Antibody binding to DNA polymerase subunit beta

The target is DNA polymerase subunit beta from Alphaproteobacteria.

Target sequence: MIDERNIQQIGTLLAEAIGPSRIILFGSFARGDAREESDLDLLVVEPAVENRVREITRLQQLLRPLRIPVDLLVCSVAEMEERRTYSSGAIYWALQEGRIIHDSLG

Starting antibody Fv, numbered sequentially along each chain: VH: QVQLVQSGAEVKKPGASVKLSCKASGFTSLDYPISWVRQAPGQGLEWMGEINMKYLFANYAQKFQGRVTITADTSTSTAYMELSSLRSEDTAVYYCARVLYEPNELVPGGLIFYIDSWGQGTLVTVSS VL: DIQMTQSPSSLSASVGDKVTITCHASQGINNNLAWYQQKPGKAPKPLIYAASSLHSGVPSRFSGGGSGADYTLTISSLQPEDFATYYCQQSYTLPVTFGQGTKVEIK

Co-folded model of the target and the binder:
Amino acid sequence: MIDERNIQQIGTLLAEAIGPSRIILFGSFARGDAREESDLDLLVVEPAVENRVREITRLQQLLRPLRIPVDLLVCSVAEMEERRTYSSGAIYWALQEGRIIHDSLG
Amino acid sequence: QVQLVQSGAEVKKPGASVKLSCKASGFTSLDYPISWVRQAPGQGLEWMGEINMKYLFANYAQKFQGRVTITADTSTSTAYMELSSLRSEDTAVYYCARVLYEPNELVPGGLIFYIDSWGQGTLVTVSS
Amino acid sequence: DIQMTQSPSSLSASVGDKVTITCHASQGINNNLAWYQQKPGKAPKPLIYAASSLHSGVPSRFSGGGSGADYTLTISSLQPEDFATYYCQQSYTLPVTFGQGTKVEIK
């Protein structure tokens, strides 16, 4: 059972691995209707992202020893600003429905 | 060689709390959990929770949520488990155990976790 | 939670017998299965991890098998020191769960 303290610890661990970042909780945990089997949905916003798949893999590998089922999305600040104006896709909905759990972007 | 040495036996009254310690030696890395598992007299093994010694990140079994707190002191390589609001059914031997992990050959990116070492156990008796 | 069902709950066998203990998980666990031996008054001792890998120092008469949801512990030739209770454990998902145990008695 993932609780708010665990969620904040995950945000801190990710931020330490990335540096300047914004981490947004979305999905069932953000809505307050998560079930025991629910994955933790996180959007990670970084200043720049050279390879999204490789970055998702790196961050997922960091979290695997903690035994928490996490779904990660990763985008750049530029993508975040672009997606605010287009109503489609998982990143757009994460930005609309999500709750910021860590923010160290300037 | 990893060794886990636990604190001594405890006798408690219902409603009290107990805090047990588990000192680890022979660690080559802090990046693995210390698990707490209990065994009531004549019963099987019951997992209570664990803490990753590097990240100090704890996971708990739902049955114990709200009554158990697992912490650690990395400077002394010691894990702690505190159980509150004790009842007679909490009488058990409490073990700490080191958990290792390795890549799962069947699942790309997955891990296999397992206990490689157990502490000697601490008897906690809860009686009026 | 993943339920772990061991069978049999107890057995009696003679020195030299082949003993097989089974462990059924309520879902597939991708070889996240371990076996432990526990003697009265002692902490559990690791035997097998990853379904079939022997821990260091474990006699070769112990072996593990199975896959998916169904796993076995085999003792090829039972010795007097093998009198113990044996537990399986899944660690595929939290909470970690154990089987109820199998008590092995020497005739």
């Amino acid at each position: 059972m993932i609780d708010e303290r665990n969620i904040q610890q995950i945000g801190t661990l990710l931020a330490e691995a990335i540096g300047p970042s914004r981490i947004i909780l979305f999905g069932s945990f953000a809505r307050g209707d998560a079930r025991e089997e629910s994955d933790l949905d996180l959007l990670v916003v970084e200043p720049a992202v050279e390879n999204r798949v490789r970055e998702i893999t790196r961050l997922q590998q960091l979290l695997r020893p903690l035994r928490i089922p996490v779904d990660l999305l990763v985008c750049s600040v530029a993508e975040m600003e672009e997606r605010r104006t287009y109503s489609s896709g998982a990143i757009y909905w994460a930005l609309q429905e999500g709750r910021i759990i860590h923010d160290s972007l300037g | 060689q990893v060794q886990l040495v636990q604190s001594g036996a405890e006798v408690k009254k219902p409603g009290a709390s107990v805090k047990l310690s588990c000192k680890a030696s022979g660690f080559t890395s802090l990046d693995y959990p210390i698990s707490w598992v209990r065994q009531a007299p004549g019963q099987g093994l019951e997992w209570m929770g664990e803490i990753n010694m590097k990240y100090l990140f704890a996971n708990y079994a739902q049955k114990f949520q709200g009554r158990v707190t697992i912490t650690a002191d990395t400077s002394t390589s010691t894990a702690y488990m505190e159980l509150s609001s004790l009842r007679s059914e909490d009488t058990a031997v409490y073990y700490c155990a080191r958990v290792l992990y390795e890549p799962n050959e069947l699942v790309p990116g997955g891990l296999i976790f397992y206990i490689d070492s157990w502490g000697q156990g601490t008897l906690v008796t809860v009686s009026s | 939670d993943i339920q772990m069902t061991q069978s049999p709950s107890s057995l009696s066998a003679s020195v030299g017998d082949k003993v097989t203990i089974t462990c059924h998980a309520s879902q597939g666990i991708n070889n996240n299965l371990a076996w432990y031996q526990q003697k009265p008054g002692k902490a559990p001792k690791p035997l097998i991890y990853a379904a079939s890998s022997l821990h260091s120092g474990v006699p070769s008469r112990f072996s593990g098998g199975g896959s998916g949801a169904d796993y076995t512990l085999t003792i090829s030739s039972l010795q007097p020191e093998d009198f113990a209770t044996y537990y399986c454990q899944q660690s595929y998902t939290l909470p970690v769960t154990f089987g109820q145990g199998t008590k092995v008695e020497i005739k």

Every structure and binding verdict here comes from computation rather than experiment.

1. Problem: Heavy-chain Y101 packs on target P65, and the G109 backbone hydrogen-bonds to target R64. Say what Y to R at position 101 with G to A at 109 does to the predicted interaction. Solution: It loosens greatly, leaving no reliable pose. Arginine may be unwelcome near the target's own arginines, but neither change is tested alone.

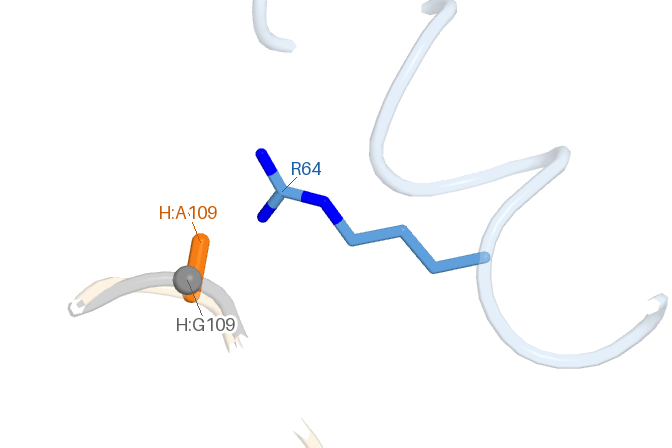
Heavy-chain G to A at 109, overlaid on the parent's pose near target R64, with old side chains gray, new orange and target residues blue. Here and below, any dashes link polar atoms that lie close in one sampled model; a bond that most other predictions lack is treated as absent in the text.

2. Problem: Light-chain S91 hydrogen-bonds to target R67 through backbone and side chain, and L94 packs against that arginine. Classify S to Q at position 91 with L to W at 94 as affinity-enhancing, affinity-reducing or neutral. Solution: Predicted to be strongly affinity-reducing. The model cannot place this mutant with confidence; two larger side chains may crowd R67.

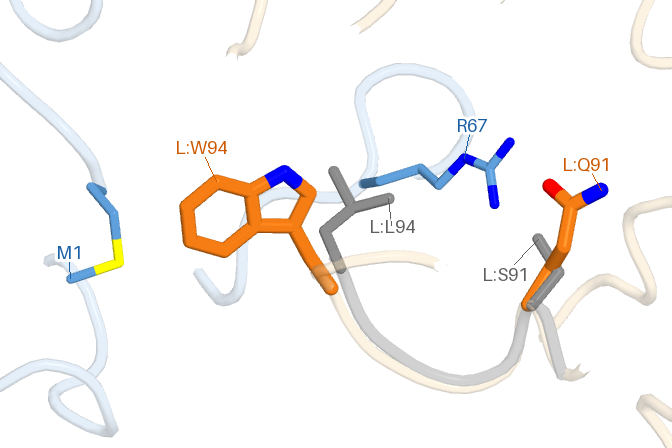
Light-chain S to Q at 91 and L to W at 94, overlaid on the parent's pose near target M1 and R67.

3. Problem: Heavy-chain F113 lies against target P65 and R67, and light-chain S91 bonds to R67. Would F to W at position 113 with S to G at 91 be a gain or a loss for binding? Solution: A large predicted loss, with no dependable pose. Tryptophan may fit poorly where phenylalanine sits, though the pairing leaves the cause open.

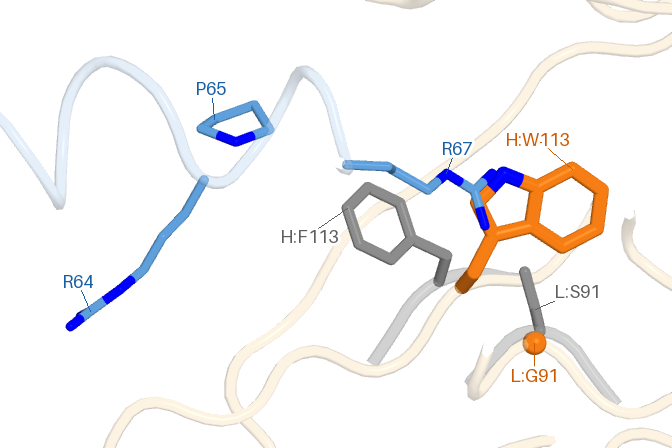
Heavy-chain F to W at 113 and light-chain S to G at 91, overlaid on the parent's pose near target R64, P65 and R67.

4. Problem: Heavy-chain A58 has no steady target contact, while F113 meets target P65 and R67. What do A to L at position 58 and F to Y at 113 do to the interaction? Solution: They loosen it sharply in the model, and the pose becomes uncertain. Either the added hydroxyl or the bulkier leucine could be responsible.

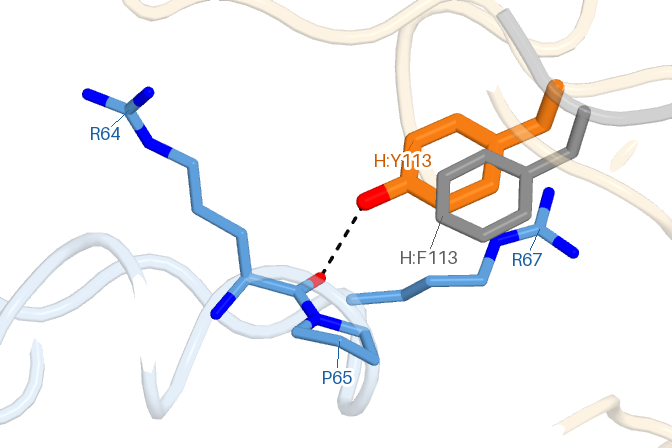
Heavy-chain F to Y at 113, with target R64, P65 and R67.

5. Problem: Heavy-chain A58 makes no lasting contact, and light-chain L94 rests on target R67. Classify the mutant with A to P at position 58 and L to N at 94. Solution: Predicted neutral, so the parent stays. The pose differs, however: P58 grazes target R52 and V53, while N94 packs and hydrogen-bonds with target E50 and N51. This says little about how either change suits the original site.

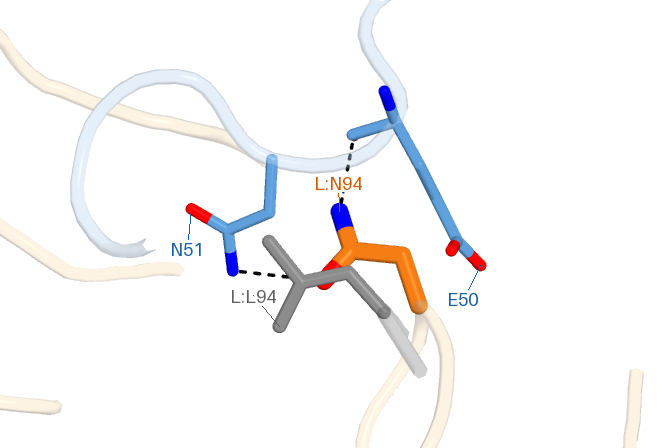
Light-chain L to N at 94, with the old binder overlaid on the new pose near target E50 and N51.

6. Problem: Heavy-chain G110 only brushes target R64. Would G to D at position 110 be a gain or a loss? Solution: Neither one, by prediction, and the parent is retained. Aspartate also just brushes R64; a nearby opposite charge does not guarantee a salt bridge.

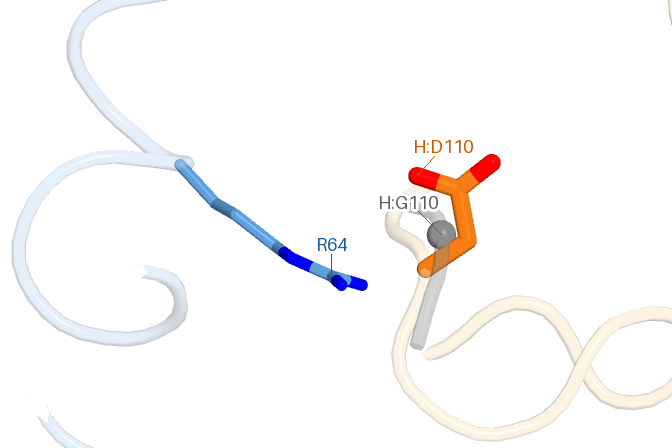
Heavy-chain G to D at 110, with target R64.

7. Problem: Heavy-chain N59 hydrogen-bonds to the backbone of target L66, and F113 covers target P65 and R67. Say what N to W at position 59 with F to K at 113 does to the interaction. Solution: It is expected to loosen greatly, with no trustworthy pose. Tryptophan may be too large, or lysine may repel R67.

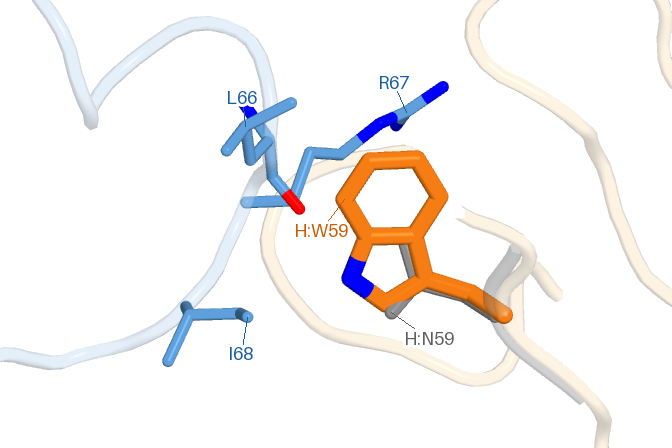
Heavy-chain N to W at 59, overlaid on the parent's pose near target L66, R67 and I68.

8. Problem: Heavy-chain G109 makes a backbone hydrogen bond to target R64. Is G to W at position 109 affinity-enhancing, affinity-reducing or neutral? Solution: Neutral in the model, so it is not adopted. Tryptophan keeps the bond and packs on target Q61 and R64, but light-chain S91 loses its side-chain bond to target R67. These effects may cancel.

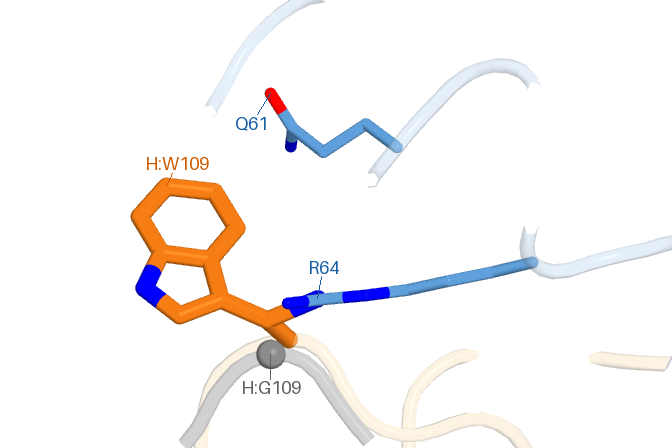
Heavy-chain G to W at 109, with target Q61 and R64.

9. Problem: Heavy-chain N59, in CDR-H2, bonds to the target L66 backbone. Would N to L at position 59 be a gain or a loss? Solution: A predicted gain, and this mutant becomes the parent. Leucine gives up the hydrogen bond and packs on target I68, while heavy-chain E50 gains packing on target R67. Nonpolar contact with isoleucine is probably worth more here than the polar bond.

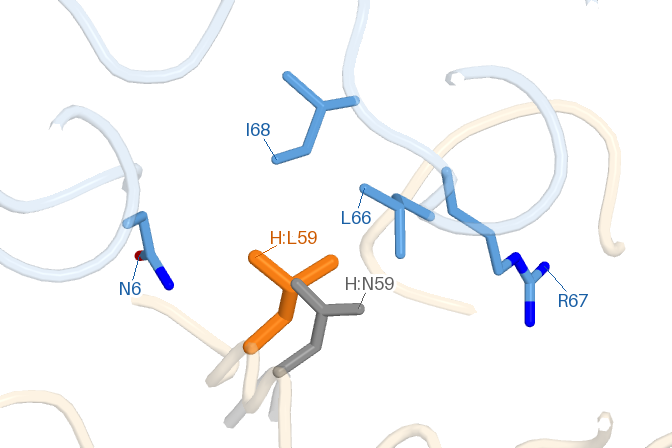
Heavy-chain N to L at 59, with target N6, L66, R67 and I68.

10. Problem: Heavy-chain N52 skims target P65 and L66, and light-chain S91 now bonds to target R67 only through its backbone. What do N to H at position 52 and S to G at 91 do to the interaction? Solution: They tighten the predicted interaction, and both pass into the new parent. G91 keeps the backbone bond, which needs no side chain. H52 only skims P65 and heavy-chain E50 loses its packing on R67, so contacts do not explain the gain.

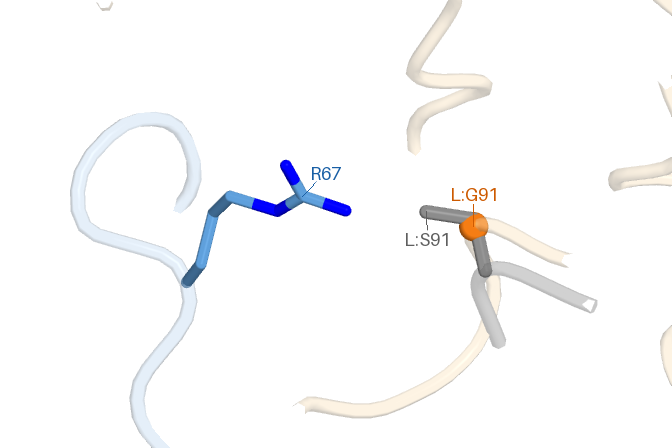
Light-chain S to G at 91, with target R67.

11. Problem: Heavy-chain Y101 rests on target P65, and G110 grazes target R64. Classify Y to V at position 101 with G to L at 110. Solution: Affinity-reducing, by prediction. V101 has no steady contact, L110 still only grazes R64, and heavy-chain Q62 leaves target E36. Aromatic rings pack well against proline, so losing tyrosine is a plausible cause.

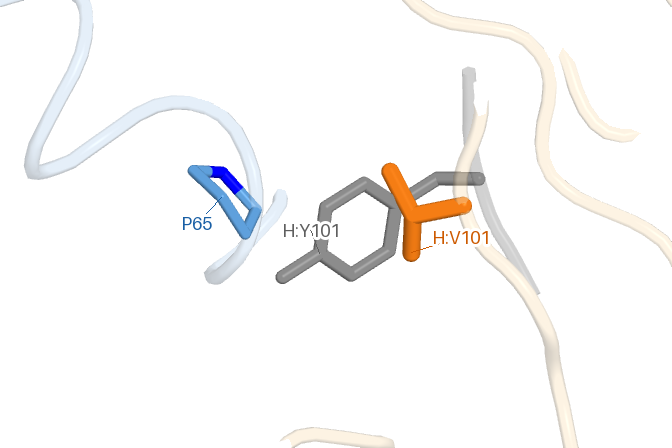
Heavy-chain Y to V at 101, with target P65.

12. Problem: Heavy-chain G109 bonds to target R64, and F113 packs on target P65 and R67. Would G to W at position 109 with F to T at 113 be a gain or a loss? Solution: A predicted loss. W109 trades its bond for packing on target T57, Q60 and Q61. T113 reaches only R67, heavy-chain L111 leaves P65, and light-chain G91 loses its R67 bond. Since W109 alone is neutral in an earlier parent, suspicion falls on removing the phenylalanine ring.

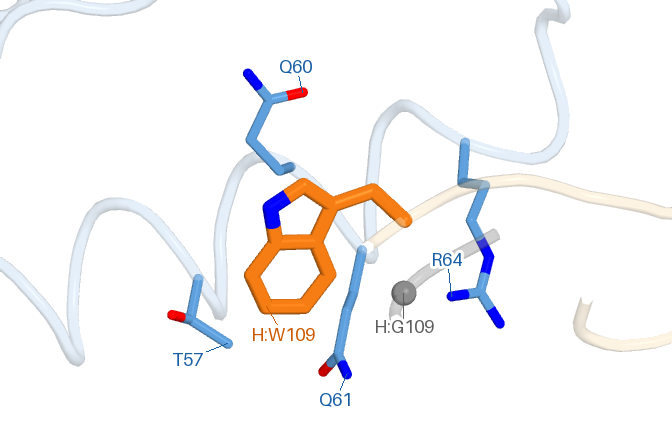
Heavy-chain G to W at 109, with target T57, Q60, Q61 and R64.

13. Problem: The heavy-chain L56 backbone bonds to target Q9, and Y101 sits on target P65. Say what L to T at position 56 with Y to L at 101 does to the interaction. Solution: It loosens greatly in the model. Both contacts survive, but the pose shifts: heavy-chain L111 and F113 leave P65, and Q62 leaves target E36. Tyrosine may help seat CDR-H3, though threonine could also contribute.

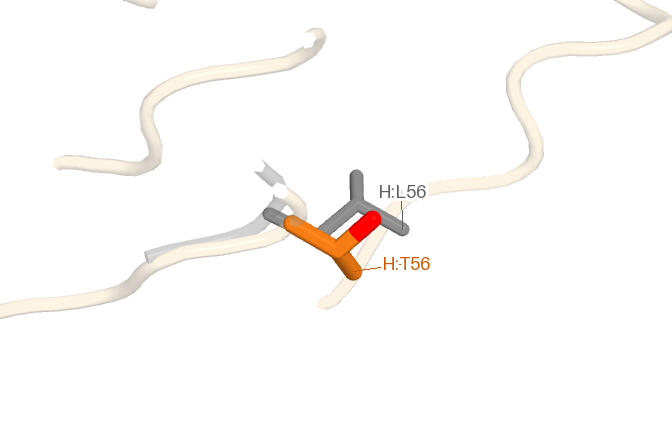
Heavy-chain L to T at 56, with no target residue close enough to draw.

14. Problem: Heavy-chain H52 lightly touches target P65, while F57 spans target N6, Q9, I10, L66 and I68. Classify H to N at position 52 with F to I at 57. Solution: Strongly affinity-reducing, as computed. N52 skims P65 and L66, I57 reaches only Q9 and L66, and heavy-chain L56 loses its Q9 bond. Isoleucine probably cannot fill the ring's space, although reverting position 52 may also cost something.

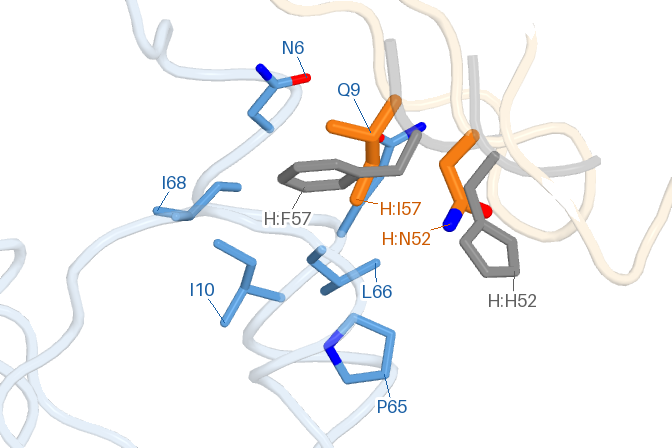
Heavy-chain F to I at 57 and H to N at 52, with target N6, Q9, I10, P65, L66 and I68.

15. Problem: Heavy-chain Y55 packs on target L13 and L66. Would Y to H at position 55 be a gain or a loss? Solution: A large predicted loss; this change alone leaves the pose unresolved. Histidine's smaller, more polar ring is likely a poor partner for two helical leucines.

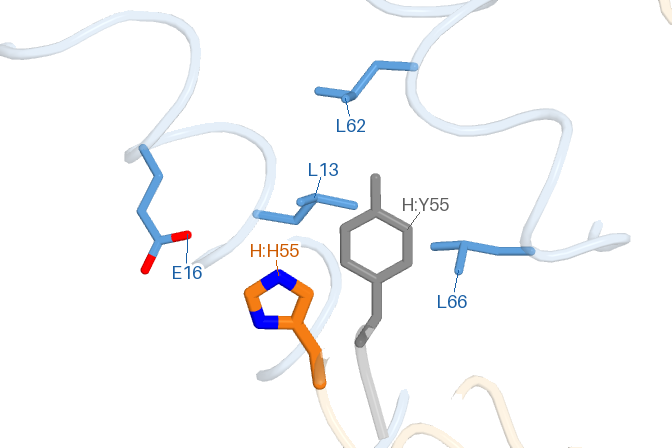
Heavy-chain Y to H at 55, overlaid on the parent's pose near target L13, E16, L62 and L66.

16. Problem: Heavy-chain P33 has no steady target contact, and G110 brushes target R64. What do P to A at position 33 and G to E at 110 do to the interaction? Solution: They are predicted to tighten it, and the mutant becomes the parent. Neither new residue holds a target contact, but heavy-chain H52 now packs on target P65. The benefit may be indirect, through loop shape, and cannot be assigned to either change.

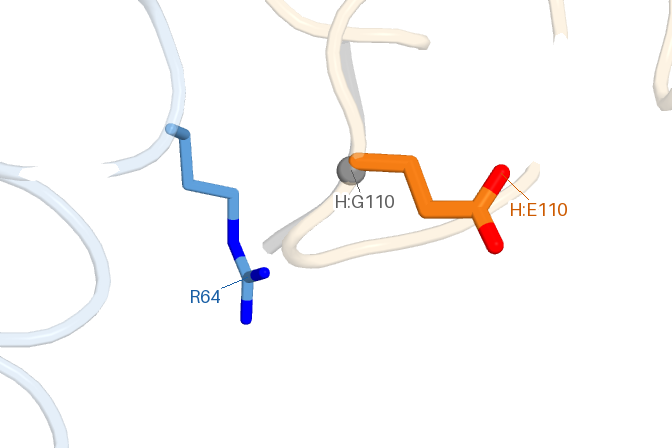
Heavy-chain G to E at 110, with target R64.

17. Problem: Heavy-chain L59 packs on target I68. Classify L to G at position 59. Solution: Predicted to be strongly affinity-reducing, so leucine stays. Glycine makes no steady contact, supporting the idea that this position needs nonpolar bulk against I68.

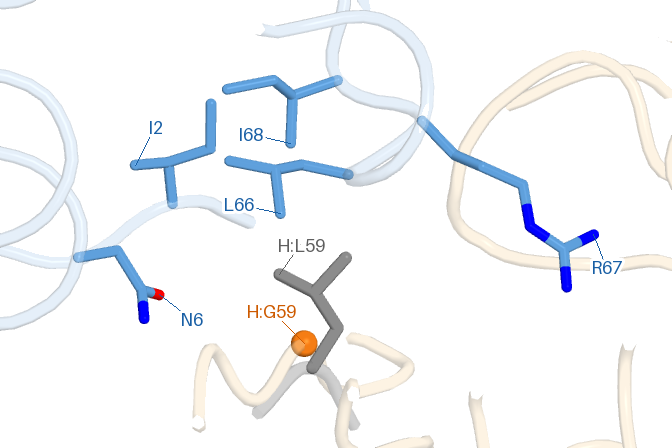
Heavy-chain L to G at 59, with target I2, N6, L66, R67 and I68.

Mutant 16 is the best design, with a confident modelled interface and far better predicted binding than the start. It carries heavy-chain A33, H52, L59 and E110, and light-chain G91.

Final sequence: VH: QVQLVQSGAEVKKPGASVKLSCKASGFTSLDYAISWVRQAPGQGLEWMGEIHMKYLFALYAQKFQGRVTITADTSTSTAYMELSSLRSEDTAVYYCARVLYEPNELVPGELIFYIDSWGQGTLVTVSS VL: DIQMTQSPSSLSASVGDKVTITCHASQGINNNLAWYQQKPGKAPKPLIYAASSLHSGVPSRFSGGGSGADYTLTISSLQPEDFATYYCQQGYTLPVTFGQGTKVEIK

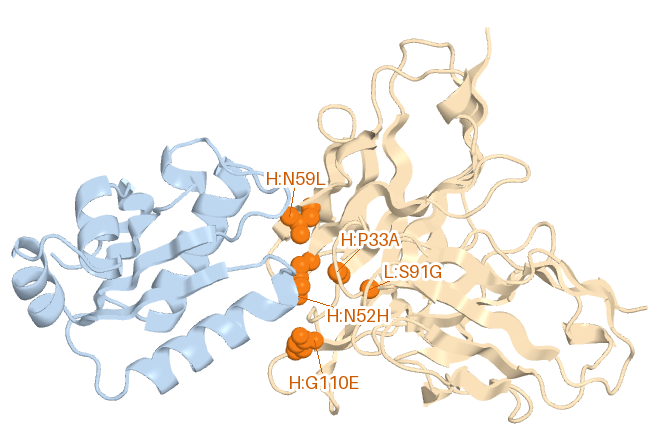
The final complex, with target pale blue, binder pale orange and side chains that differ from the start as orange spheres.

The predictions favor a binder that covers the target's nonpolar patch: heavy-chain Y55 on L13 and L66, F57 across N6, Q9, I10, L66 and I68, and a medium-sized leucine at 59 on I68. Target P65 is surrounded by heavy-chain H52, Y101, L111 and F113. Target R67 takes a salt bridge from heavy-chain E50, packing from heavy-chain F113 and light-chain L94, and a backbone bond from light-chain G91. Heavy-chain backbone bonds from 56, 58 and 109 reach target Q9, N6 and R64, respectively.

The predictions argue most directly against histidine at heavy-chain 55 and glycine at 59. Every replacement of heavy-chain F57, Y101 or F113 also fares worse, though always alongside another change, so keeping these rings is the safer choice.